User: A helix tryptophan sits in the binding site of my target, a DUF2812 domain-containing protein from Veillonella.

Target: MCVLYKVDNQLKTQYSASQEIFWAELRTLTNEVDLKVDSITPFIFDISTLSPHFVVKFMDVDDSNNIKKFISKNGWELSGNYYQKEIDGQLYYLSIKEDTPDEVVLEFSEKGL

Starting minibinder: NEFEKEKELFRKIKEDIEDELEKRLKENFKGLDKKKIESAISVAASIGFYLAKQGKLTEKVKDKIIDAVVEFRKNGGELKTVFELKDKVLQ

This is the structural model for those sequences.
Amino acid sequence: MCVLYKVDNQLKTQYSASQEIFWAELRTLTNEVDLKVDSITPFIFDISTLSPHFVVKFMDVDDSNNIKKFISKNGWELSGNYYQKEIDGQLYYLSIKEDTPDEVVLEFSEKGL
Amino acid sequence: NEFEKEKELFRKIKEDIEDELEKRLKENFKGLDKKKIESAISVAASIGFYLAKQGKLTEKVKDKIIDAVVEFRKNGGELKTVFELKDKVLQ
Repeated sequence: MCVLYKVDNQLKTQYSASQEIFWAELRTLTNEVDLKVDSITPFIFDISTLSPHFVVKFMDVDDSNNIKKFISKNGWELSGNYYQKEIDGQLYYLSIKEDTPDEVVLEFSEKGL
Repeated sequence: NEFEKEKELFRKIKEDIEDELEKRLKENFKGLDKKKIESAISVAASIGFYLAKQGKLTEKVKDKIIDAVVEFRKNGGELKTVFELKDKVLQ
């Protein structure tokens, strides 16, 4: 059995599990904050970290501090410039980008190798 | 590689649905701006990609996604509606 083939299968399994987790974490926001969706991009791959990224952009945001508050309430811990959360033994990252006053970008990712 | 294949899968799903969805949106909304049309297309493609990864994206399901995303737009484009529609499309 080729070692390359085994590594490829592991990446596919990890990516699928990460997608379920990112959708689930995004869902928890709907319980607490009303957000209007600009875009959802569920497949961004970051070659530098060899990990999938899940990006959601919101529009017409009144106050991004409410988003940050609920992120922290749901077990995400701030570490420098991004949030971290361990889920089922895997470490995940979440960053918030606020380049304009009424648009917020959430980027979920997982710790790669 | 596998990640490039998934990027292409998302793009193909988006291409498959965007013309019909844009047509349906223009029929249902007078003067809907391009940003809201692109938002609806993004939501529809992301749900389609999620279902395709599970082997559940058929032509019938694509039609359900398009119907559901027209409703998403009618309800103001809220994230909560995205999840209601994800749940309903699998019914």

How do they meet?

Reply: Target W23 lies against binder helices 2 and 4, while binder helix 1 reaches target P42 and F43. Every structure and binding effect here is predicted, and none of these binders has been made or assayed. Each candidate is compared with the template, the best design so far.

User: Binder F3 touches target L11 and F45, S46 meets target W23, I40 and P42, and F72 meets target V37. Does F3Y/S46D/F72L retain less affinity than the start?

Reply: Yes, far less is predicted, and the binder cannot be placed reliably. Burying aspartate among hydrophobic residues may be costly, but no change is isolated.

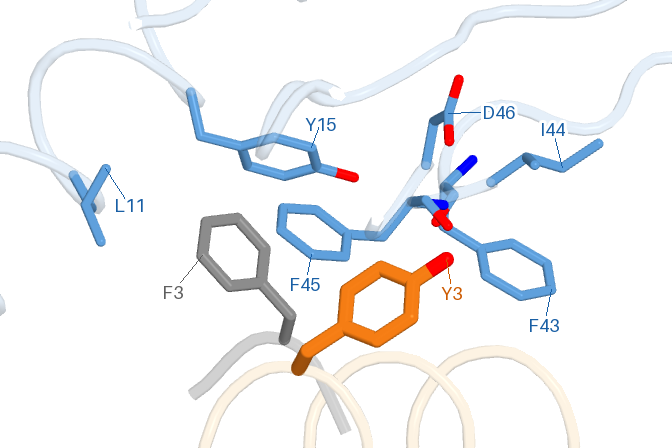
F3Y overlaid on the template's pose, with the old side chain gray, the new orange, and target residues including L11 and F45 blue. The close-ups each come from a single predicted structure, whose polar contacts are dashed; the text follows the consensus of the predictions, so the two can differ.

User: Binder F10 lies against target P42 and F43, and K53 against target Y15. I only have budget for improvements. Does F10R/K53Y qualify?

Reply: It qualifies; predicted binding rises greatly, making this the template. R10 keeps target F43, Y53 meets target V7, Y15 and I44, and binder E6 gains a hydrogen bond to the target's I44 backbone. Together the changes may seat helices 1 and 2 better.

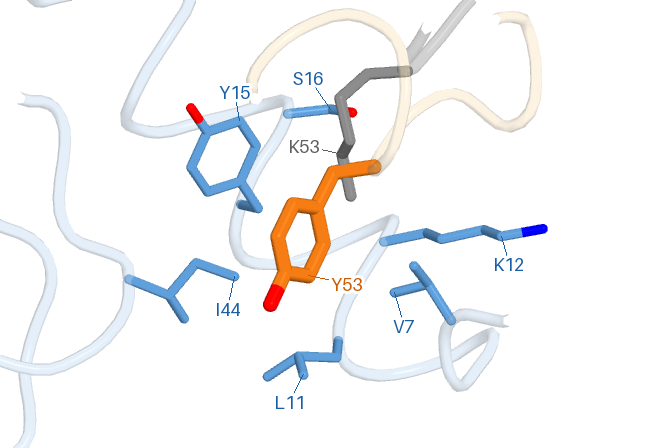
K53Y beside target V7, Y15 and I44.

User: Binder K35 touches target M59 and pairs with E103 there. T58 meets target C2, and F83 covers target W23, L26, R27 and T30. True or false: K35F/T58S/F83S changes binding very little.

Reply: False; modelled binding deteriorates sharply, leaving no dependable arrangement. Removing both a salt bridge and a broad aromatic contact could explain it.

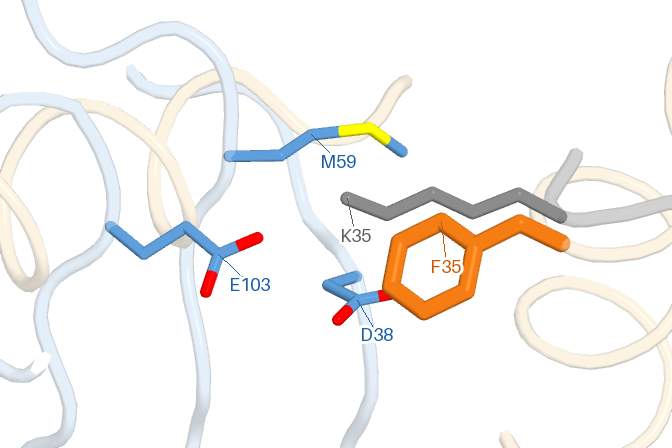
K35F overlaid on the template's pose, near target D38, M59 and E103.

User: Binder F3 now touches target I47, and K80, in helix 4, target T30. What is the expected outcome of F3L/K80N?

Reply: Probably much diminished binding. L3 reaches target F45 and I47, while N80 only grazes target T30 and D34. These modest shifts don't explain so large a drop.

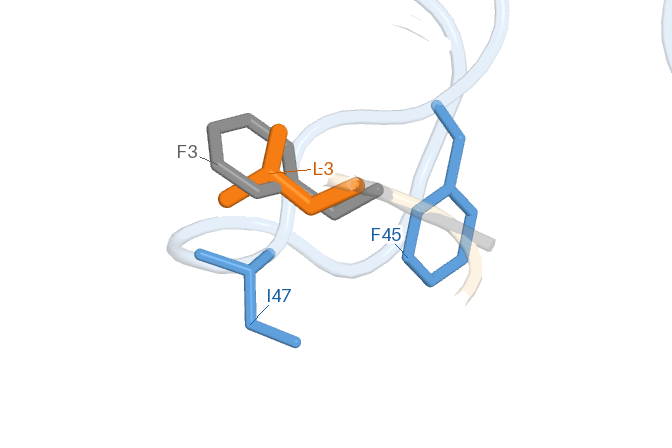
F3L beside target F45 and I47.

User: In binder helix 1, L9 meets target Y5 and R10 target F43. Does L9V/R10I retain less affinity than the template?

Reply: Yes, it is predicted to retain less. V9 keeps target Y5, but I10 finds no lasting partner, and binder E6 loses target F43 and its bond to the I44 backbone. The helix may sit less snugly.

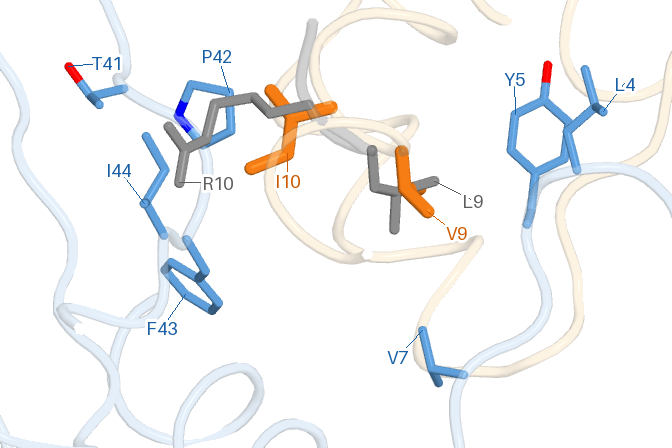
L9V/R10I near target Y5, F43 and I44.

User: Binder L79 nestles among target L26, T30, L35, V37 and F58, with a backbone bond to L35. Binder V82 touches target W23. Does L79V/V82I earn a place in my budget?

Reply: It doesn't; computed binding falls steeply. V79 reaches only target K36 and V37 and loses the backbone bond, while I82 skims target W23. Valine is probably too short for the pocket, and both new side chains branch near the backbone, which helices tend to disfavor.

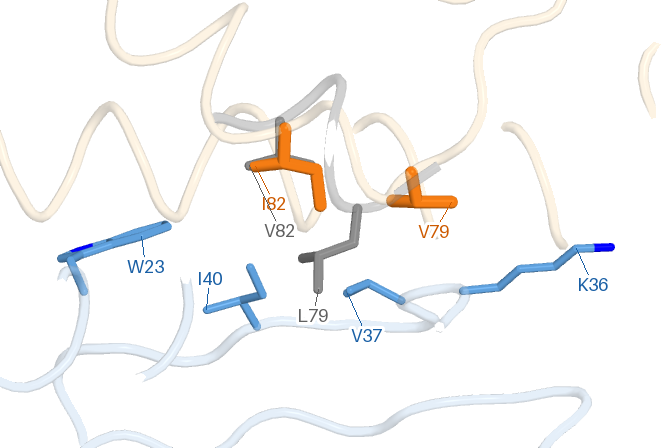
L79V/V82I near target W23, K36 and V37, with the template overlaid on the new pose.

User: Binder R10 rests on target F43, and F83 on the target's W23 helix. True or false: R10Y/F83S makes little difference.

Reply: False; predicted binding is far weaker, with no trustworthy placement. F83S is a recurring suspect, since serine cannot replace a ring's surface.

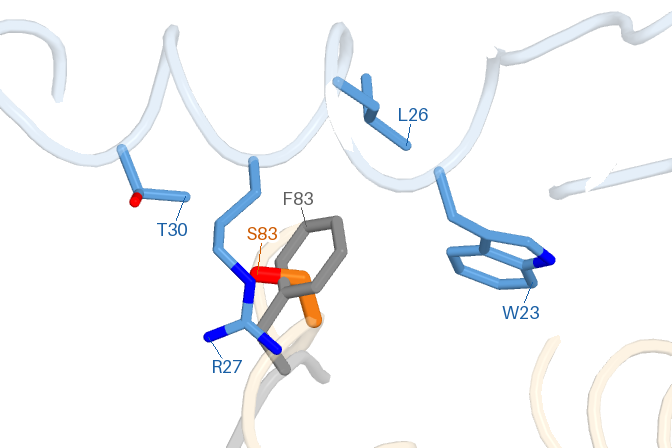
F83S overlaid on the template's pose, facing target W23, L26, R27 and T30.

User: What should I expect from K35F/F83S, replacing the binder's partners for target E103 and the W23 helix?

Reply: Probably greatly diminished binding, again with an uncertain arrangement. The earlier loss therefore doesn't require T58S. F83S is the common thread, though it never appears alone.

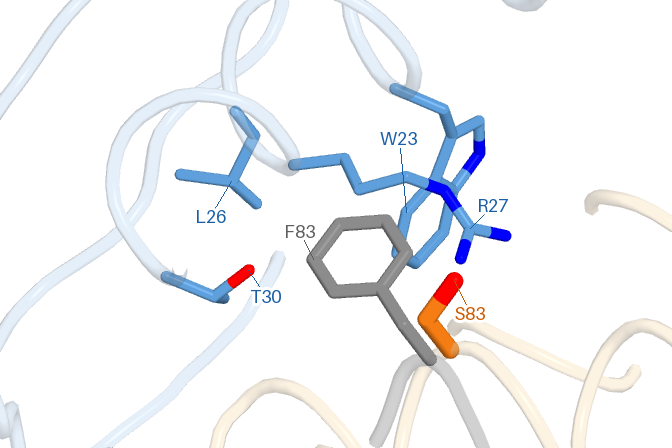
F83S from this candidate, overlaid on the template's pose by target W23 and R27.

User: Binder E6 touches target F43 and I44 and bonds to the backbone of I44 and F45. R10 meets target F43, and loop residue E78 sits near target D34. Does E6L/R10Y/E78R retain less affinity?

Reply: No, it holds more in the prediction and becomes the template. L6 lies against target Y15 and F43, Y10 meets target P42, and R78 forms a salt bridge with target D34, despite the target's nearby K36. Both hydrophobic burial and turning repulsion into attraction plausibly help.

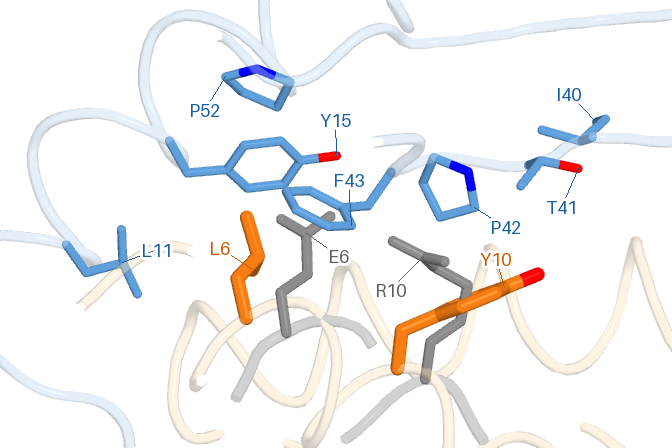
E6L/R10Y beside target Y15, P42 and F43.

User: Binder E2 touches target L11, S46 sits against target W23, I40 and P42, and G76 brushes target K36. Does E2M/S46D/G76W qualify as an improvement?

Reply: It doesn't; predicted binding drops a long way. M2 meets target Q10 and L11, W76 has no consistent partner, and D46 keeps only target P42. Aspartate again looks poorly suited to this nonpolar patch, though the other changes may contribute.

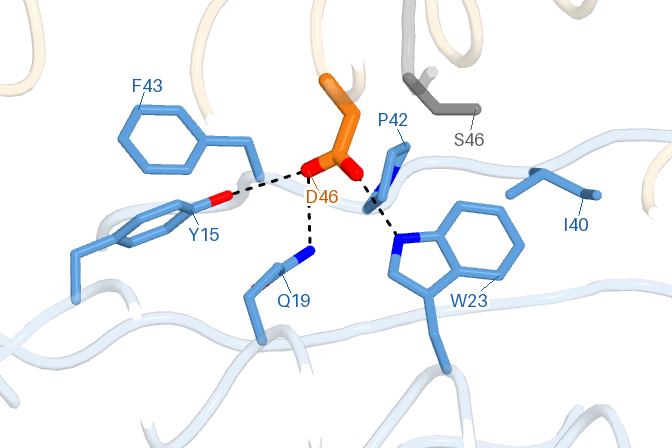
S46D near target W23, I40 and P42.

User: Binder L79 fills the pocket by target L35 and F58, and F83 covers target W23 and L26. True or false: L79Y/F83W hardly alters binding.

Reply: False; computed binding deteriorates severely, and no reliable complex emerges. The larger side chains may overcrowd a closely fitted surface.

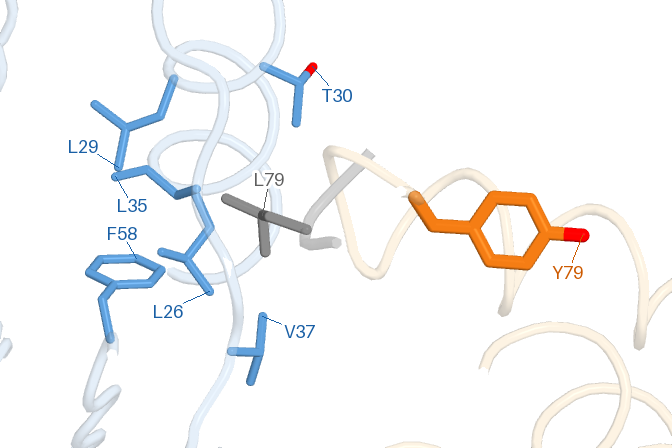
L79Y overlaid on the template's pose, among target L26, L35, V37 and F58.

User: Binder E59, in helix 3, grazes target C2 and L4. K86 lies on target W23, near the target's like-charged R27. What is the expected outcome of E59N/K86T?

Reply: Probably diminished binding. N59 contacts target L4, but T86 scarcely reaches target W23, which binder S46 also loses. Lysine's long hydrocarbon stem may help cover the tryptophan.

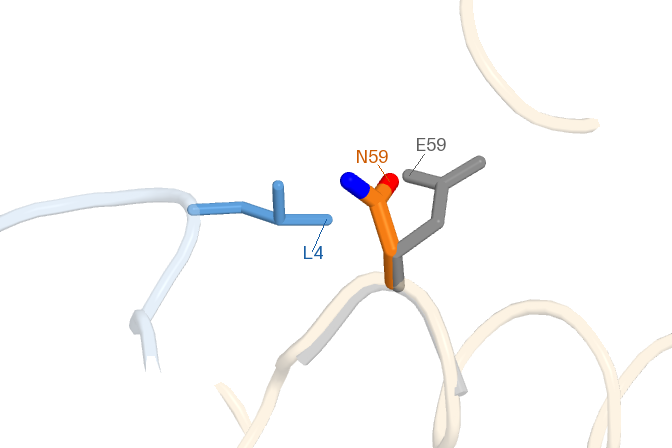
E59N beside target L4.

User: Binder S46 faces target W23, I40 and P42, and F49 target Y15, P42 and F43. L57 touches target Y5 and bonds to the target's L4 backbone. Does S46F/F49T/L57V retain less affinity?

Reply: Yes, far less is expected. F46 keeps its neighbors and adds target F54, but T49 loses steady contact and V57 loses the backbone bond. Those losses may outweigh any gain, or F46 may itself disturb the fit.

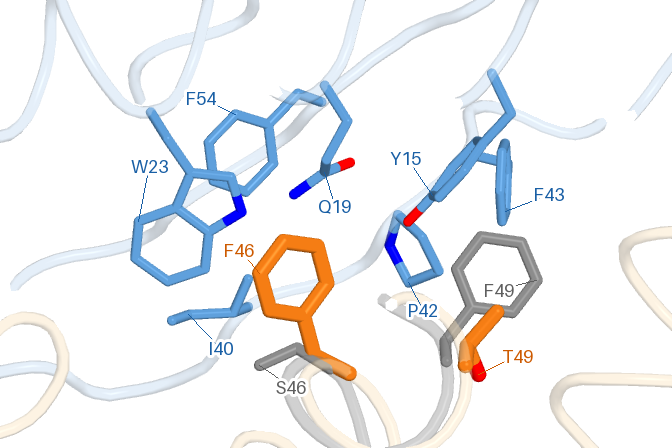
S46F/F49T near target W23, P42, F43 and F54.

User: Binder Y10 touches target P42. Y53 lies along target K12, Y15 and S16, bonding to the K12 backbone. Is Y10Q/Y53T worth my budget?

Reply: It is; predicted binding goes up, and this becomes the template. Q10 contacts target P42 and F43 and hydrogen-bonds to the F43 backbone, while T53 bonds to target Q19. Well-placed polar groups may more than repay the lost rings.

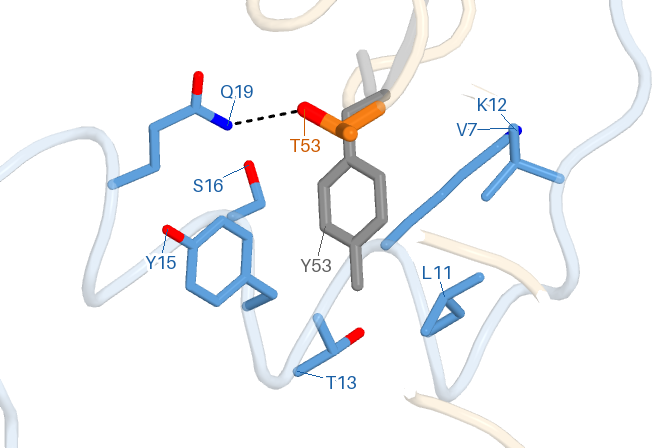
Y53T beside target K12, Y15 and Q19.

User: Binder I13 touches target Y5, and E59 skims target C2 and L4. True or false: I13V/E59I changes binding very little.

Reply: True, as modelled, so the template stays. V13 keeps target Y5 and I59 meets target M1 and L4, perhaps offset by contacts lost at target P42 and W23.

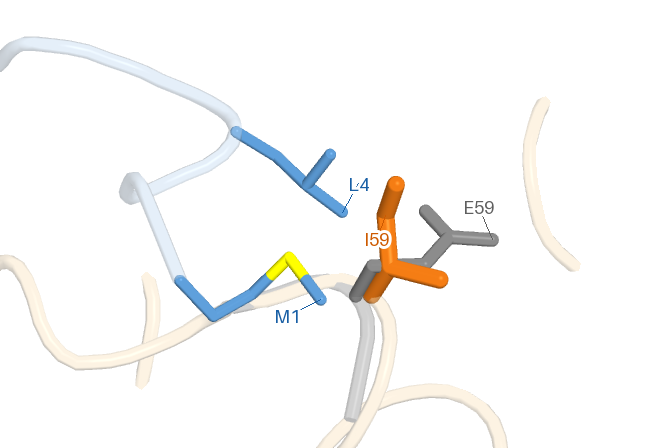
E59I beside target M1 and L4.

User: Binder K5 forms a salt bridge with target D8. K12 and L57 touch target Y5, with L57 also bonded to target L4. What is expected of K5E/K12Q/L57M?

Reply: Probably unchanged binding, and the template stands. Q12 and M57 preserve those contacts. E5 faces the like charge of target D8 but touches target L11, suggesting the bridge is dispensable or compensated.

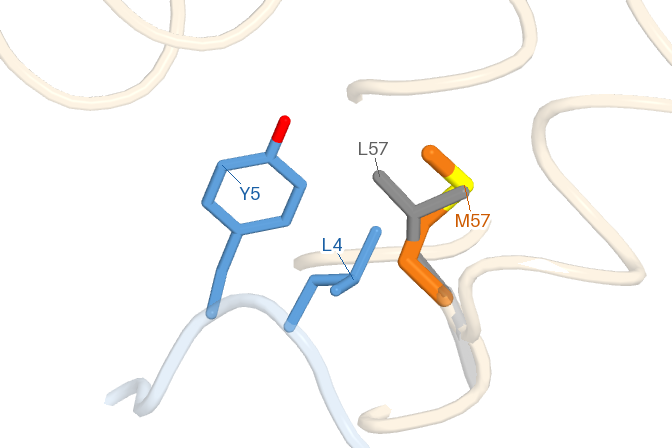
L57M beside target L4 and Y5.

User: Binder F49 contacts target Y15, Q19, P42 and F43, while R78 pairs with target D34. Does F49N/R78Y retain less affinity?

Reply: Yes, predicted affinity is lower. N49 only brushes target Y15 and P42, and Y78 lies against target D34 and K36 without a salt bridge. Losing either the ring at 49 or the charge at 78 could be responsible.

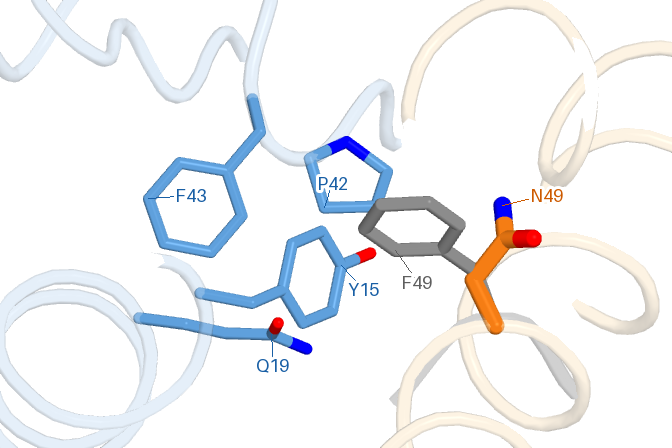
F49N near target Y15, Q19, P42 and F43.

User: Which candidate is best overall?

Reply: The one carrying E6L/F10Q/K53T/E78R relative to the start. It is predicted to bind far better, with a confidently modelled interface.

Its sequence: NEFEKLKELQRKIKEDIEDELEKRLKENFKGLDKKKIESAISVAASIGFYLATQGKLTEKVKDKIIDAVVEFRKNGGRLKTVFELKDKVLQ

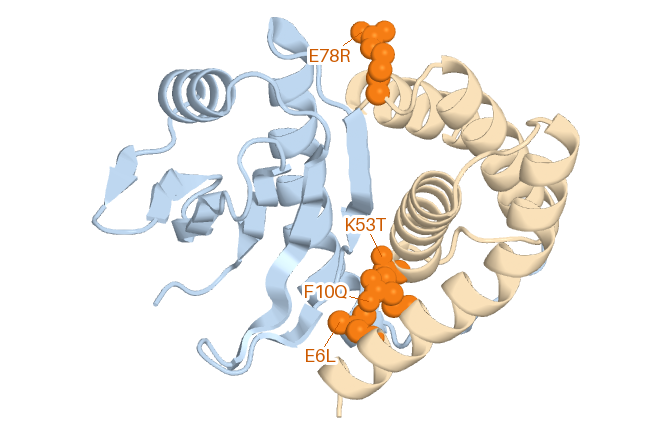
The whole complex, with the target pale blue, the binder pale orange and side chains differing from the start as orange spheres.

User: What does this target want from a binder?

Reply: The predictions favor fitted hydrophobic contacts: binder L79 in the pocket by target L35 and F58, binder V82, F83 and K86 around target W23, and binder L6 and F49 against target Y15 and F43. They also favor a small, neutral S46 in the binder. Around that core, binder Q10 bonds to the target's F43 backbone, T53 to target Q19, and R78 pairs with target D34.

Because the changes come in groups, individual roles are inferred. Binder positions 5, 12 and 13 appear tolerant. The predictions argue against aspartate at 46, small polar residues at 49 or 83, and shrinking or enlarging the side chain at 79.